# Antibody Fv variants against a DOD-type homing endonuclease domain-containing protein

The antibody Fv covered a largely hydrophobic surface, edged with charged residues, where a helix meets a loop and neighbouring strands. The target was a DOD-type homing endonuclease domain-containing protein from Armatimonadota. All structures were predicted, and every binding outcome was computed from their interfaces rather than measured.

Target sequence: MGNPKLTGILTVTPGRNVIEGLESYFAANGCVRIADSARRNAEGQKYKKGYEVRLVAASLDELFDIQGLLVEAGLSFGRPYVKARRIVQPIYGRDNVKRFLELMGESLDI

Starting Fv: VH: QVQLVQSGAEVKKPGASVKVSCKAFGYTFDDYSIHWVRQAPGQGLEWVGWIIPELDLTNYAQKFQGRVTMTRDTSISTAYMELSRLRSDDTAVYYCARAEKFNYDLDIWGQGTMVTVSS VL: DIQMTQSPSSVSASVGDRVTIACRASESVFGDLNWYQQRPGKAPQLLIYAASSLQSGVPSRFSGSGSGTDFTLTINSLQPEDFATYYCQQSITRYATFGGGTKLEIK

The two are predicted to dock like this:
């Protein structure tokens, strides 16, 4: 389980259609960024990479569908951004990333 | 000196179209979105939609879908809102406002443009 | 769409008073709730974002609170320049929604 703060935030058990929708987006173009603990220990406050799941939306309709699914799943998410002219919906933070991956059926030791 | 300056008041007949401009100063136009919000006389605020100039990407309130078009000219840091098939209940002050991309915190507002629709 | 209900629709108060304005969402907006001030004849101005964060330049007598569906704007020690209409706005969905407004009259 993650941080107690995260477990206190996630009070919703999402339905199967919500999980399947998110799985579809994640499988299509999703990626996971995980903090490098060795570099964080060595570099301290100068190491600025954090935990992030990126979901790519091909359109505004997809972006808002992703956001709706995340709301229904009780997940916090970051503000969308543009990278390489693509729309990215981020999920930030170790506990949020861990919870998202657990919903996707992934097991990640973070 | 961040500001948004809008075009002047318009008087239109029912069935016409109006195009309001919003010129940005003091910041990088493509880094932000522009929202449009209207206010009928004596009434509250009604959100019309936004444009992200960087992508020419638009998002309209369902009420205005099919009647509103938002465009921009990045070379002059200017956003536009065009509303077609005007009715008397479109009479309002139309504001443009700035927010971060994909955000709804409207931190800088234009002075407003009065659009009067009357026969 | 998420409906935003403000109460009261108007309030009359004296300089120095504490005023509380309520905003209720028809569905949870979590903490994505903004407050705007509109002085007569002027464009609105952002006061509070993310339910409780003060916008730069806003006096500390303004505060916001709440989460989920129930939100409150509080003005402590009301000043003459606070005569205005106040709007809440949800910022969680694709389509922003404003409350109907609360007109604050100062005697």
């Amino acid at each position: 389980m993650g941080n107690p703060k995260l477990t206190g935030i996630l009070t919703v058990t999402p339905g199967r259609n919500v999980i399947e929708g998110l799985e579809s987006y994640f499988a299509a173009n999703g990626c996971v960024r995980i903090a490098d603990s060795a570099r964080r220990n060595a570099e301290g406050q100068k190491y600025k990479k954090g935990y992030e799941v990126r979901l790519v939306a091909a359109s505004l309709d997809e972006l808002f569908d992703i956001q709706g699914l995340l709301v229904e799943a009780g997940l916090s998410f970051g503000r969308p951004y543009v990278k390489a002219r693509r729309i990215v919906q981020p999920i930030y933070g170790r506990d949020n990333v861990k919870r998202f991956l657990e919903l996707m059926g992934e097991s990640l030791d973070i | 000196q961040v500001q948004l300056v809008q075009s002047g008041a318009e008087v239109k007949k029912p069935g016409a179209s109006v195009k309001v401009s919003c010129k940005a100063f003091g910041y990088t136009f493509d880094d932000y979105s522009i929202h449009w919000v209207r206010q009928a006389p004596g009434q509250g605020l009604e959100w019309v939609g936004w444009i992200i100039p960087e992508l020419d990407l638009t998002n309209y309130a369902q009420k205005f879908q099919g009647r509103v078009t938002m465009t921009r000219d990045t070379s002059i840091s200017t956003a536009y809102m065009e509303l077609s098939r005007l009715r008397s209940d479109d009479t309002a002050v139309y504001y443009c406002a700035r927010a971060e991309k994909f955000n709804y915190d409207l931190d800088i507002w234009g002075q407003g443009t009065m659009v009067t629709v009357s026969s | 769409d998420i409906q935003m209900t403000q109460s009261p629709s108007s309030v009359s108060a004296s300089v120095g008073d504490r005023v509380t304005i309520a905003c209720r969402a028809s569905e949870s907006v979590f903490g994505d709730l903004n407050w705007y001030q509109q002085r007569p004849g002027k464009a609105p101005q952002l006061l509070i974002y993310a339910a409780s964060s003060l916008q730069s330049g806003v006096p500390s007598r303004f505060s916001g609170s709440g989460s989920g569906t129930d939100f409150t704007l509080t003005i402590n020690s009301l000043q003459p320049e606070d005569f205005a209409t106040y709007y809440c706005q949800q910022s969680i969905t694709r389509y922003a929604t404003f409350g109907g407004g609360t007109k604050l009259e100062i005697k």

Numbering ran sequentially along each chain, without an antibody scheme. At the start, heavy-chain CDR-H2 lay against target L60, F64, V82 and R85, while CDR-H3 covered L63, R79 to Y81, and I87. Light-chain CDR-L3 met target D61 and F64. Each candidate carried one substitution in the template, the best design up to that point.

## Heavy-chain F to L at position 102

Heavy-chain F102 in CDR-H3 sat among target L63, P80, Y81 and I87. With leucine in its place, predicted binding was essentially unchanged, and the template was kept. L102 retained all four partners and added target V82, which heavy-chain K101 also reached. A branched hydrocarbon apparently could stand in for the ring.

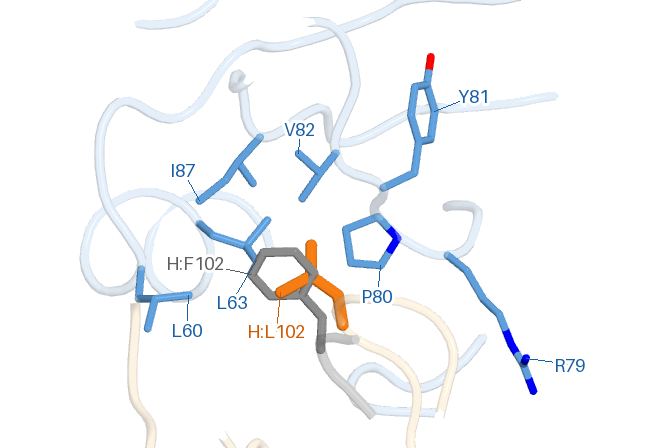
Heavy-chain F to L at position 102, with the old side chain gray, the new one orange, and target residues including L63, P80, Y81 and I87 blue. Throughout, dashed lines are the polar contacts of just the one model drawn; only those that persist from model to model count as bonds in the text.

## Light-chain R to V at position 94

In CDR-L3, light-chain R94 formed a salt bridge with target D61 and leaned on F64. The valine candidate came out about level in the prediction and was set aside. It lost the bridge but kept F64, while heavy-chain N59 gained target L60, suggesting that the charge pair was dispensable here.

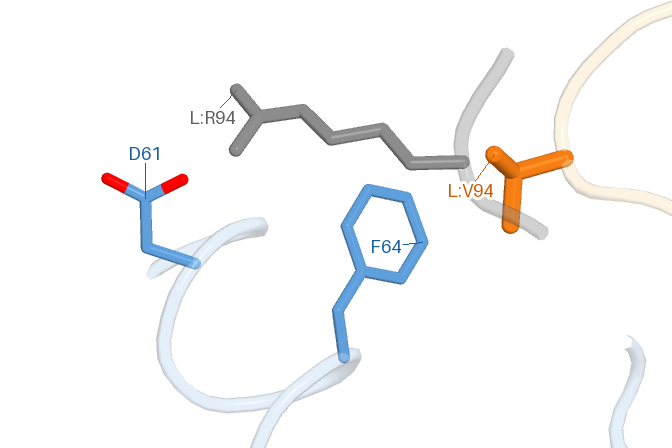
Light-chain R to V at position 94, beside target D61 and F64.

## Heavy-chain L to K at position 57

Heavy-chain L57 in CDR-H2 rested on target L60. Lysine left computed binding about where it was, so leucine stayed. K57 still met L60, and both it and heavy-chain L55 reached target I87. The hydrocarbon stem of lysine probably did the work of leucine.

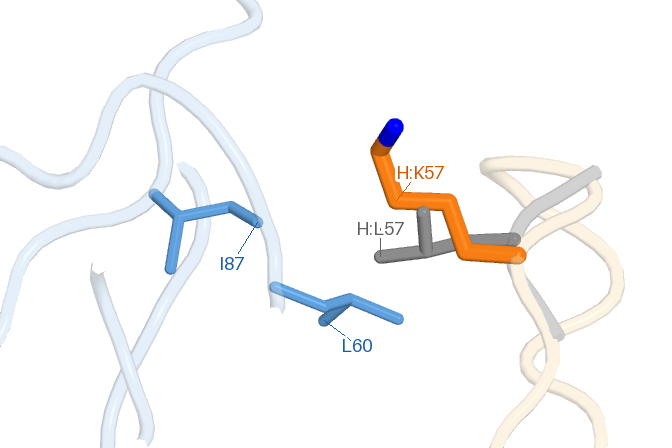
Heavy-chain L to K at position 57, with target L60 and I87.

## Light-chain F to Q at position 30

Light-chain F30 in CDR-L1 had no consistent partner on the target. Glutamine improved predicted binding, and this candidate became the template. Q30 made no lasting contact either, so the contacts did not explain the gain.

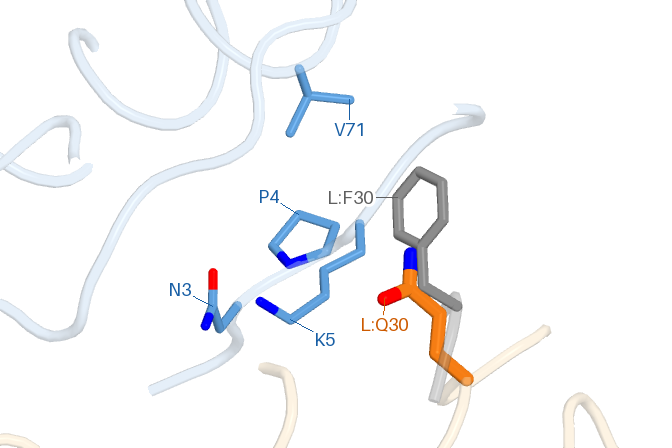
Light-chain F to Q at position 30, near target N3, P4, K5 and V71.

## Light-chain R to Y at position 94

Tyrosine replaced light-chain R94, the partner of target D61 and F64. Predicted binding held roughly steady, and the template stood. The Fv shifted, Y94 kept F64 without the salt bridge, and heavy-chain K101 met target V82. Aromatic packing may have offset the lost charge pair.

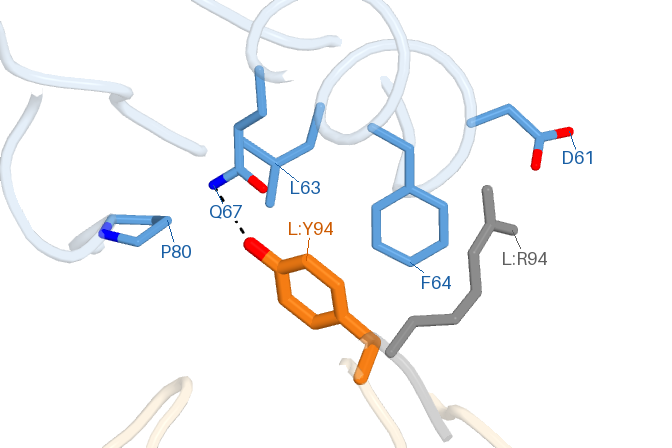
Light-chain R to Y at position 94, with target D61, F64 and Q67.

## Heavy-chain Y to V at position 104

Heavy-chain Y104 in CDR-H3 made no persistent target contact. With valine, computed binding went down sharply. V104 also lacked a partner, heavy-chain K101 gained target V82, and light-chain R94 lost its bridge to target D61. Losing that bridge had been tolerated before, so a likelier cause was that the tyrosine supported the shape of CDR-H3.

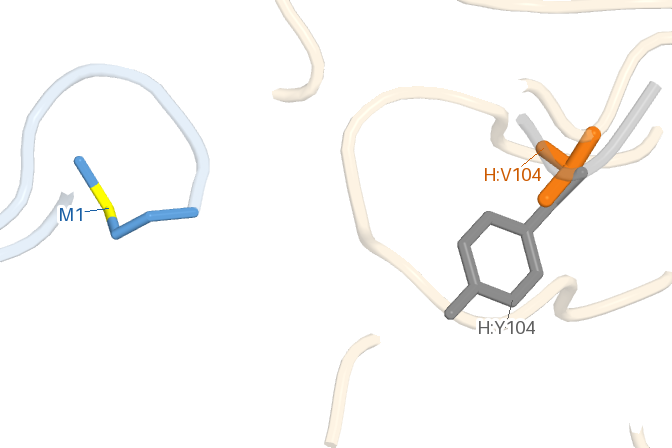
Heavy-chain Y to V at position 104, near target M1.

## Heavy-chain N to S at position 103

Heavy-chain N103 in CDR-H3 lay against target R79. Serine was predicted to stabilize the complex and joined light-chain Q30 in the template. S103 kept the contact, and heavy-chain F102 now touched R79 too. The smaller side chain may have let the loop settle closer around the arginine.

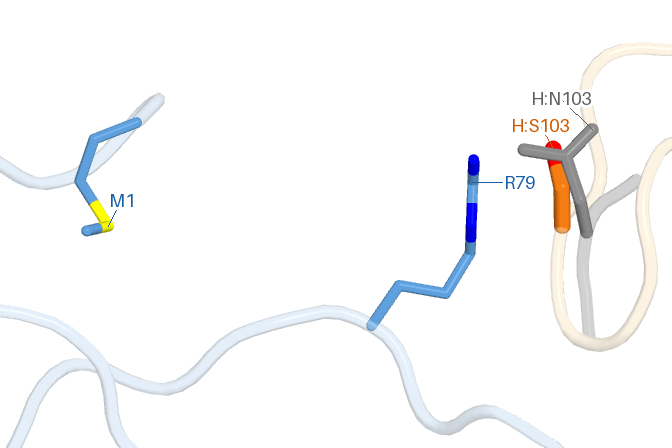
Heavy-chain N to S at position 103, with target M1 and R79.

## Heavy-chain L to Y at position 55

In CDR-H2, heavy-chain L55 touched target V82 and R85. The tyrosine candidate came out behind in the prediction. In an altered pose Y55 kept only V82, heavy-chain E54 lost V82, and heavy-chain F102 lost target R79 and Y81. The ring was probably too bulky to sit against the strands as leucine had.

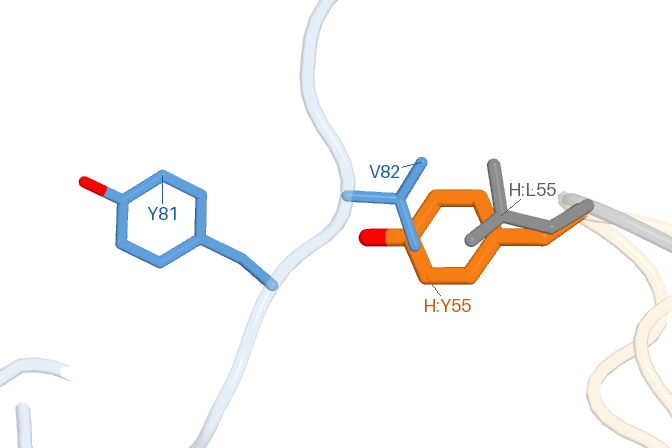
Heavy-chain L to Y at position 55, by target Y81 and V82, with the old binder overlaid on the new pose.

## Heavy-chain N to F at position 59

In this template, heavy-chain N59 of CDR-H2 contacted target L60. Phenylalanine greatly reduced predicted binding. F59 spread over target L60, D61 and F64, and the Fv moved. Heavy-chain F102 gained target L60 and V82, but heavy-chain E100, F102 and S103 all lost their packing against R79. Extra bulk at the helix seemed to draw CDR-H3 off the target loop.

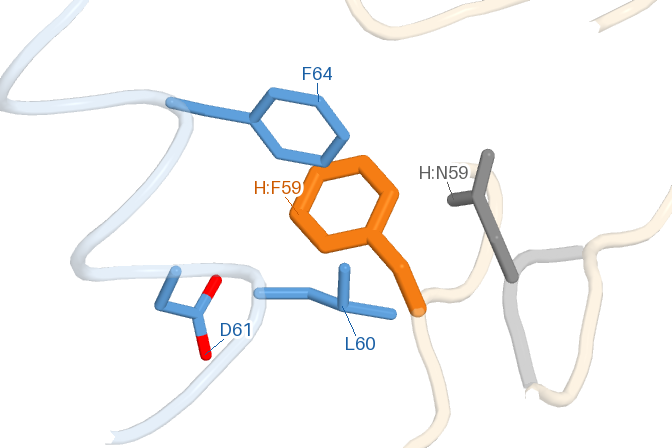
Heavy-chain N to F at position 59, with target L60, D61 and F64.

## Light-chain R to I at position 94

Light-chain R94, still paired with target D61 and touching F64, was changed to isoleucine. Computed binding went down. In a shifted pose I94 met target P4 and F64, and heavy-chain L55 reached target I87. Valine and tyrosine had also lost the salt bridge without penalty, so the shape of isoleucine or the newer template may have mattered more.

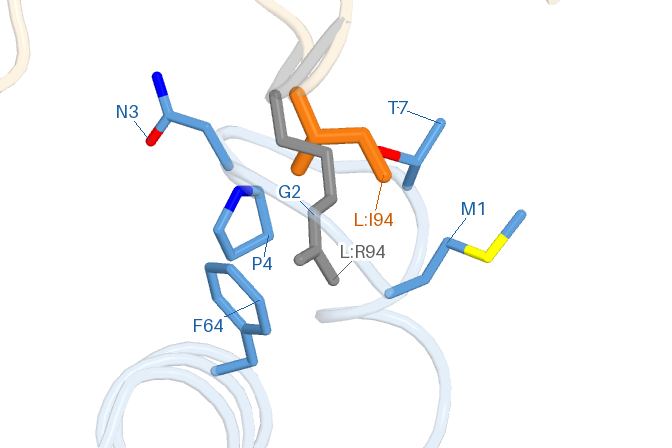
Light-chain R to I at position 94, near target P4 and F64, with the old binder overlaid on the new pose.

## Heavy-chain T to V at position 58

Heavy-chain T58 in CDR-H2 only grazed target L60. Valine made no appreciable difference to predicted binding and was not retained. Its contact was equally marginal, as might be expected of a similarly sized residue at the periphery.

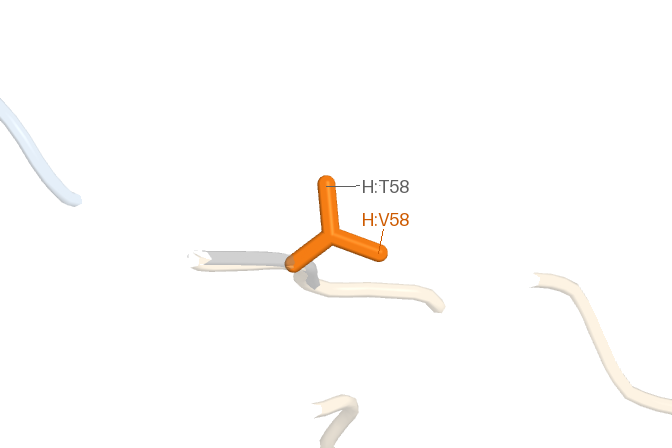
Heavy-chain T to V at position 58, with the old binder overlaid on the new pose.

## Heavy-chain N to I at position 59

Isoleucine took the place of heavy-chain N59 against target L60. The substitution was predicted to destabilize the complex severely. I59 touched target L60 and F64, and as the Fv moved, heavy-chain I52 and F102 gained L60 and heavy-chain L55 gained target I87. CDR-H3 again lost its packing against target R79. As with phenylalanine, a hydrophobic residue here appeared to favor the helix at the loop's expense.

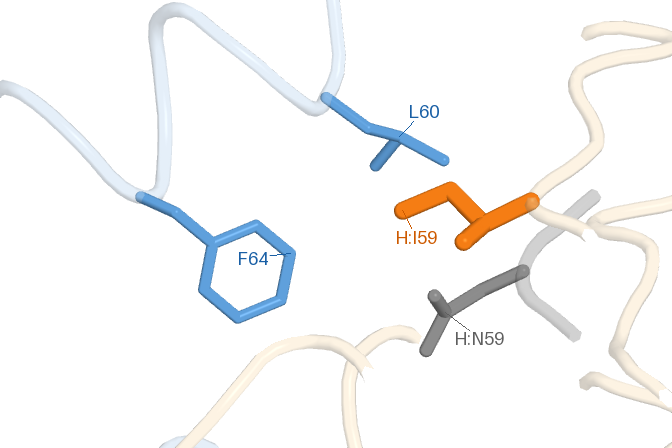
Heavy-chain N to I at position 59, beside target L60 and F64.

## Heavy-chain F to N at position 102

Heavy-chain F102 was now surrounded by target L63, R79, P80, Y81 and I87. The asparagine candidate fell far behind in the prediction and could not be placed reliably on the target. A short polar amide was probably a poor match for this mostly nonpolar patch.

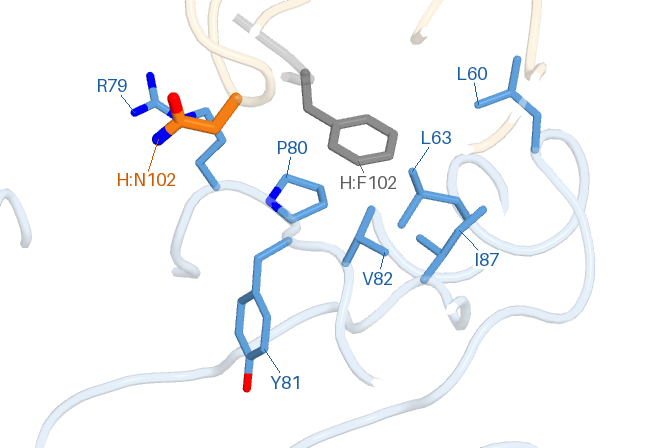
Heavy-chain F to N at position 102, overlaid on the earlier design's pose among target L63, P80, Y81 and I87.

## Heavy-chain F to Y at position 102

Tyrosine added a hydroxyl to the heavy-chain F102 ring, which occupied that same patch. Predicted binding was greatly reduced, and no dependable pose emerged. The hydroxyl may have lacked room or a hydrogen-bond partner, a problem that leucine would not have faced.

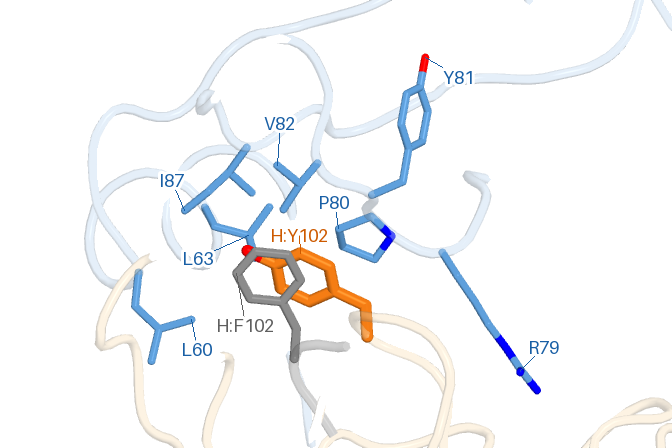
Heavy-chain F to Y at position 102, among target L63, P80, Y81 and I87.

## Heavy-chain E to N at position 54

Heavy-chain E54 in CDR-H2 touched target V82 and hydrogen-bonded through its own backbone to target R85. Asparagine sent computed binding steeply down. N54 held neither contact, and the Fv was displaced. Heavy-chain L55 lost target R85, heavy-chain F102 lost R79, heavy-chain N59 moved from L60 to F64, and light-chain I92 gained target V71. Glutamate may have anchored this edge, perhaps helped by its charge near R85.

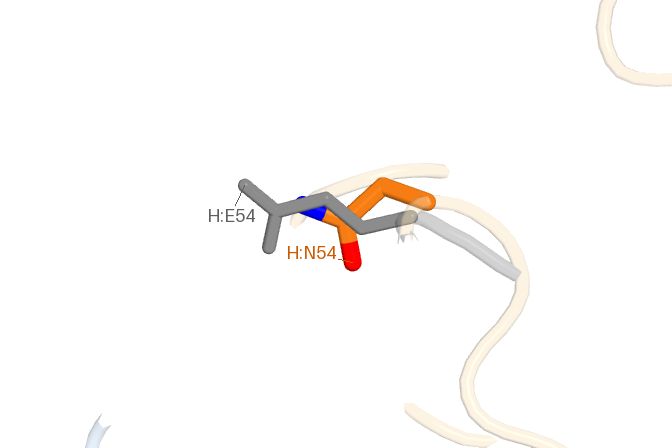
Heavy-chain E to N at position 54, with the old binder overlaid on the new pose.

## Light-chain D to W at position 32

Light-chain D32 in CDR-L1 lacked a stable target contact. With tryptophan, computed binding went up, and the candidate became the template. W32 lay across target N3, P4, G78 and R79. In the adjusted pose, heavy-chain E100 hydrogen-bonded to the backbone of target M1, while heavy-chain N59 and F102 gained target F64 and V82, respectively. Heavy-chain E54 and L55 gave up their packing against the strands. The broad indole, spanning two target loops, probably outweighed that loss.

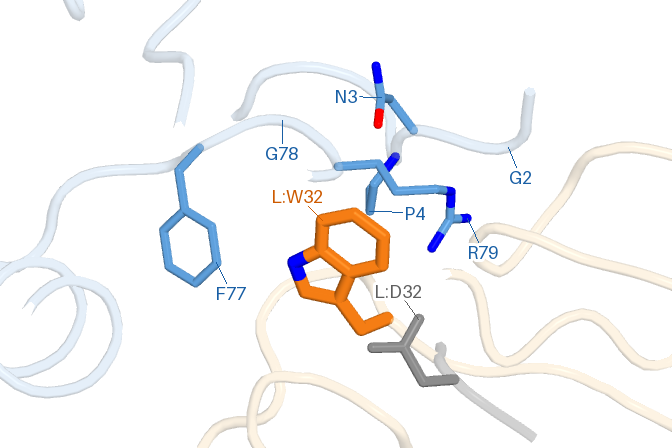
Light-chain D to W at position 32, with target N3, P4, G78 and R79.

## Light-chain T to L at position 93

Light-chain T93 in CDR-L3 rested against target Q67. Predicted binding was about the same with leucine, and threonine was kept. L93 reached both Q67 and V71, but the added contact along the target helix apparently contributed little.

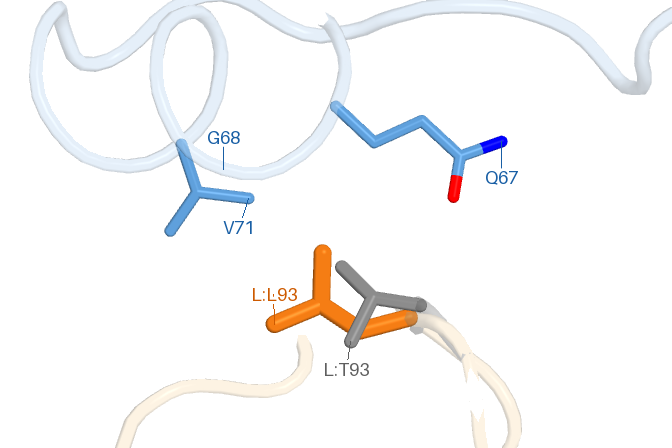
Light-chain T to L at position 93, beside target Q67, G68 and V71.

## Heavy-chain F to M at position 102

Heavy-chain F102 contacted target L63, P80, Y81, V82 and I87 in the updated template. Methionine reduced predicted binding. M102 kept only P80 and Y81, and light-chain T93 lost target Q67, although heavy-chain L55 regained target V82 and R85. The flexible, unbranched chain probably filled the patch less well than phenylalanine or, in the starting design, leucine.

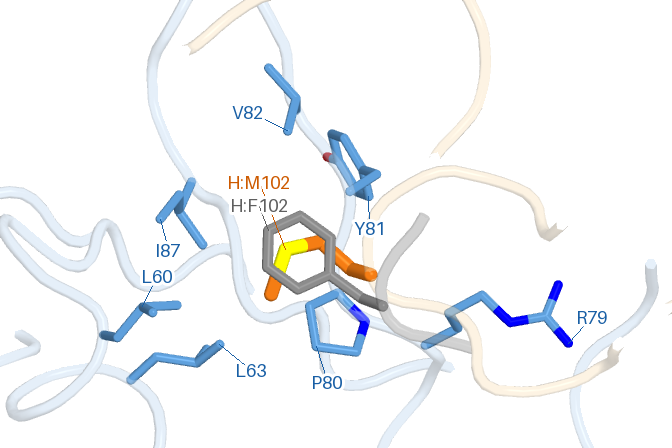
Heavy-chain F to M at position 102, among target L63, P80, Y81, V82 and I87.

## Light-chain Q30 and W32 with heavy-chain S103

The best candidate combined light-chain F to Q at position 30, heavy-chain N to S at position 103 and light-chain D to W at position 32. It came out far ahead of the start in the prediction, with a confidently modelled interface.

Final Fv: VH: QVQLVQSGAEVKKPGASVKVSCKAFGYTFDDYSIHWVRQAPGQGLEWVGWIIPELDLTNYAQKFQGRVTMTRDTSISTAYMELSRLRSDDTAVYYCARAEKFSYDLDIWGQGTMVTVSS VL: DIQMTQSPSSVSASVGDRVTIACRASESVQGWLNWYQQRPGKAPQLLIYAASSLQSGVPSRFSGSGSGTDFTLTINSLQPEDFATYYCQQSITRYATFGGGTKLEIK

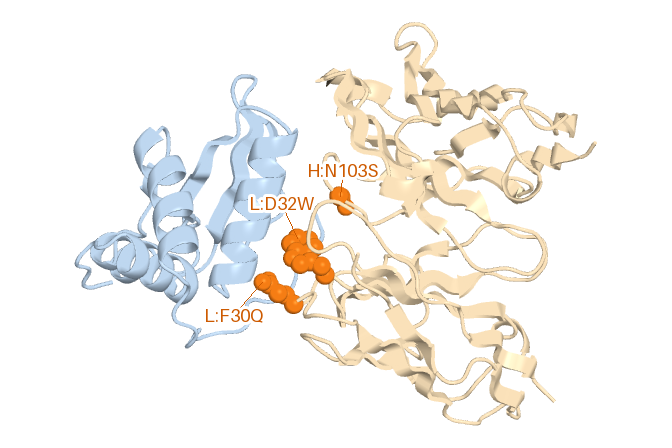
The whole final complex, with the target pale blue, the binder pale orange and the side chains that differ from the start as orange spheres.

The predictions favored two nonpolar anchors. One was phenylalanine at heavy-chain position 102, set among target L63, P80, Y81, V82 and I87, where only leucine had proved a comparable alternative. The other was tryptophan at light-chain position 32, spanning the target's N-terminal loop and G78 to R79.

Around these anchors, heavy-chain W50 and L57 covered target L60, and light-chain I92, T93 and R94 followed the helix from V71 to D61. Light-chain Y49 and A50 met target G2 and P4. Polar residues were preferred at heavy-chain positions 59 (asparagine) and 103 (serine) and at light-chain position 30, whose glutamine hydrogen-bonded to the backbone of target L75 in the final model.

On the heavy chain, the predictions argued against asparagine, tyrosine or methionine at 102, large hydrophobic residues at 59 and tyrosine at 55, and they favored keeping E54 and Y104. Isoleucine was disfavored at light-chain position 94. Extra contacts at one position did not by themselves improve predicted binding, which also seemed to depend on how the rest of the Fv sat on the target.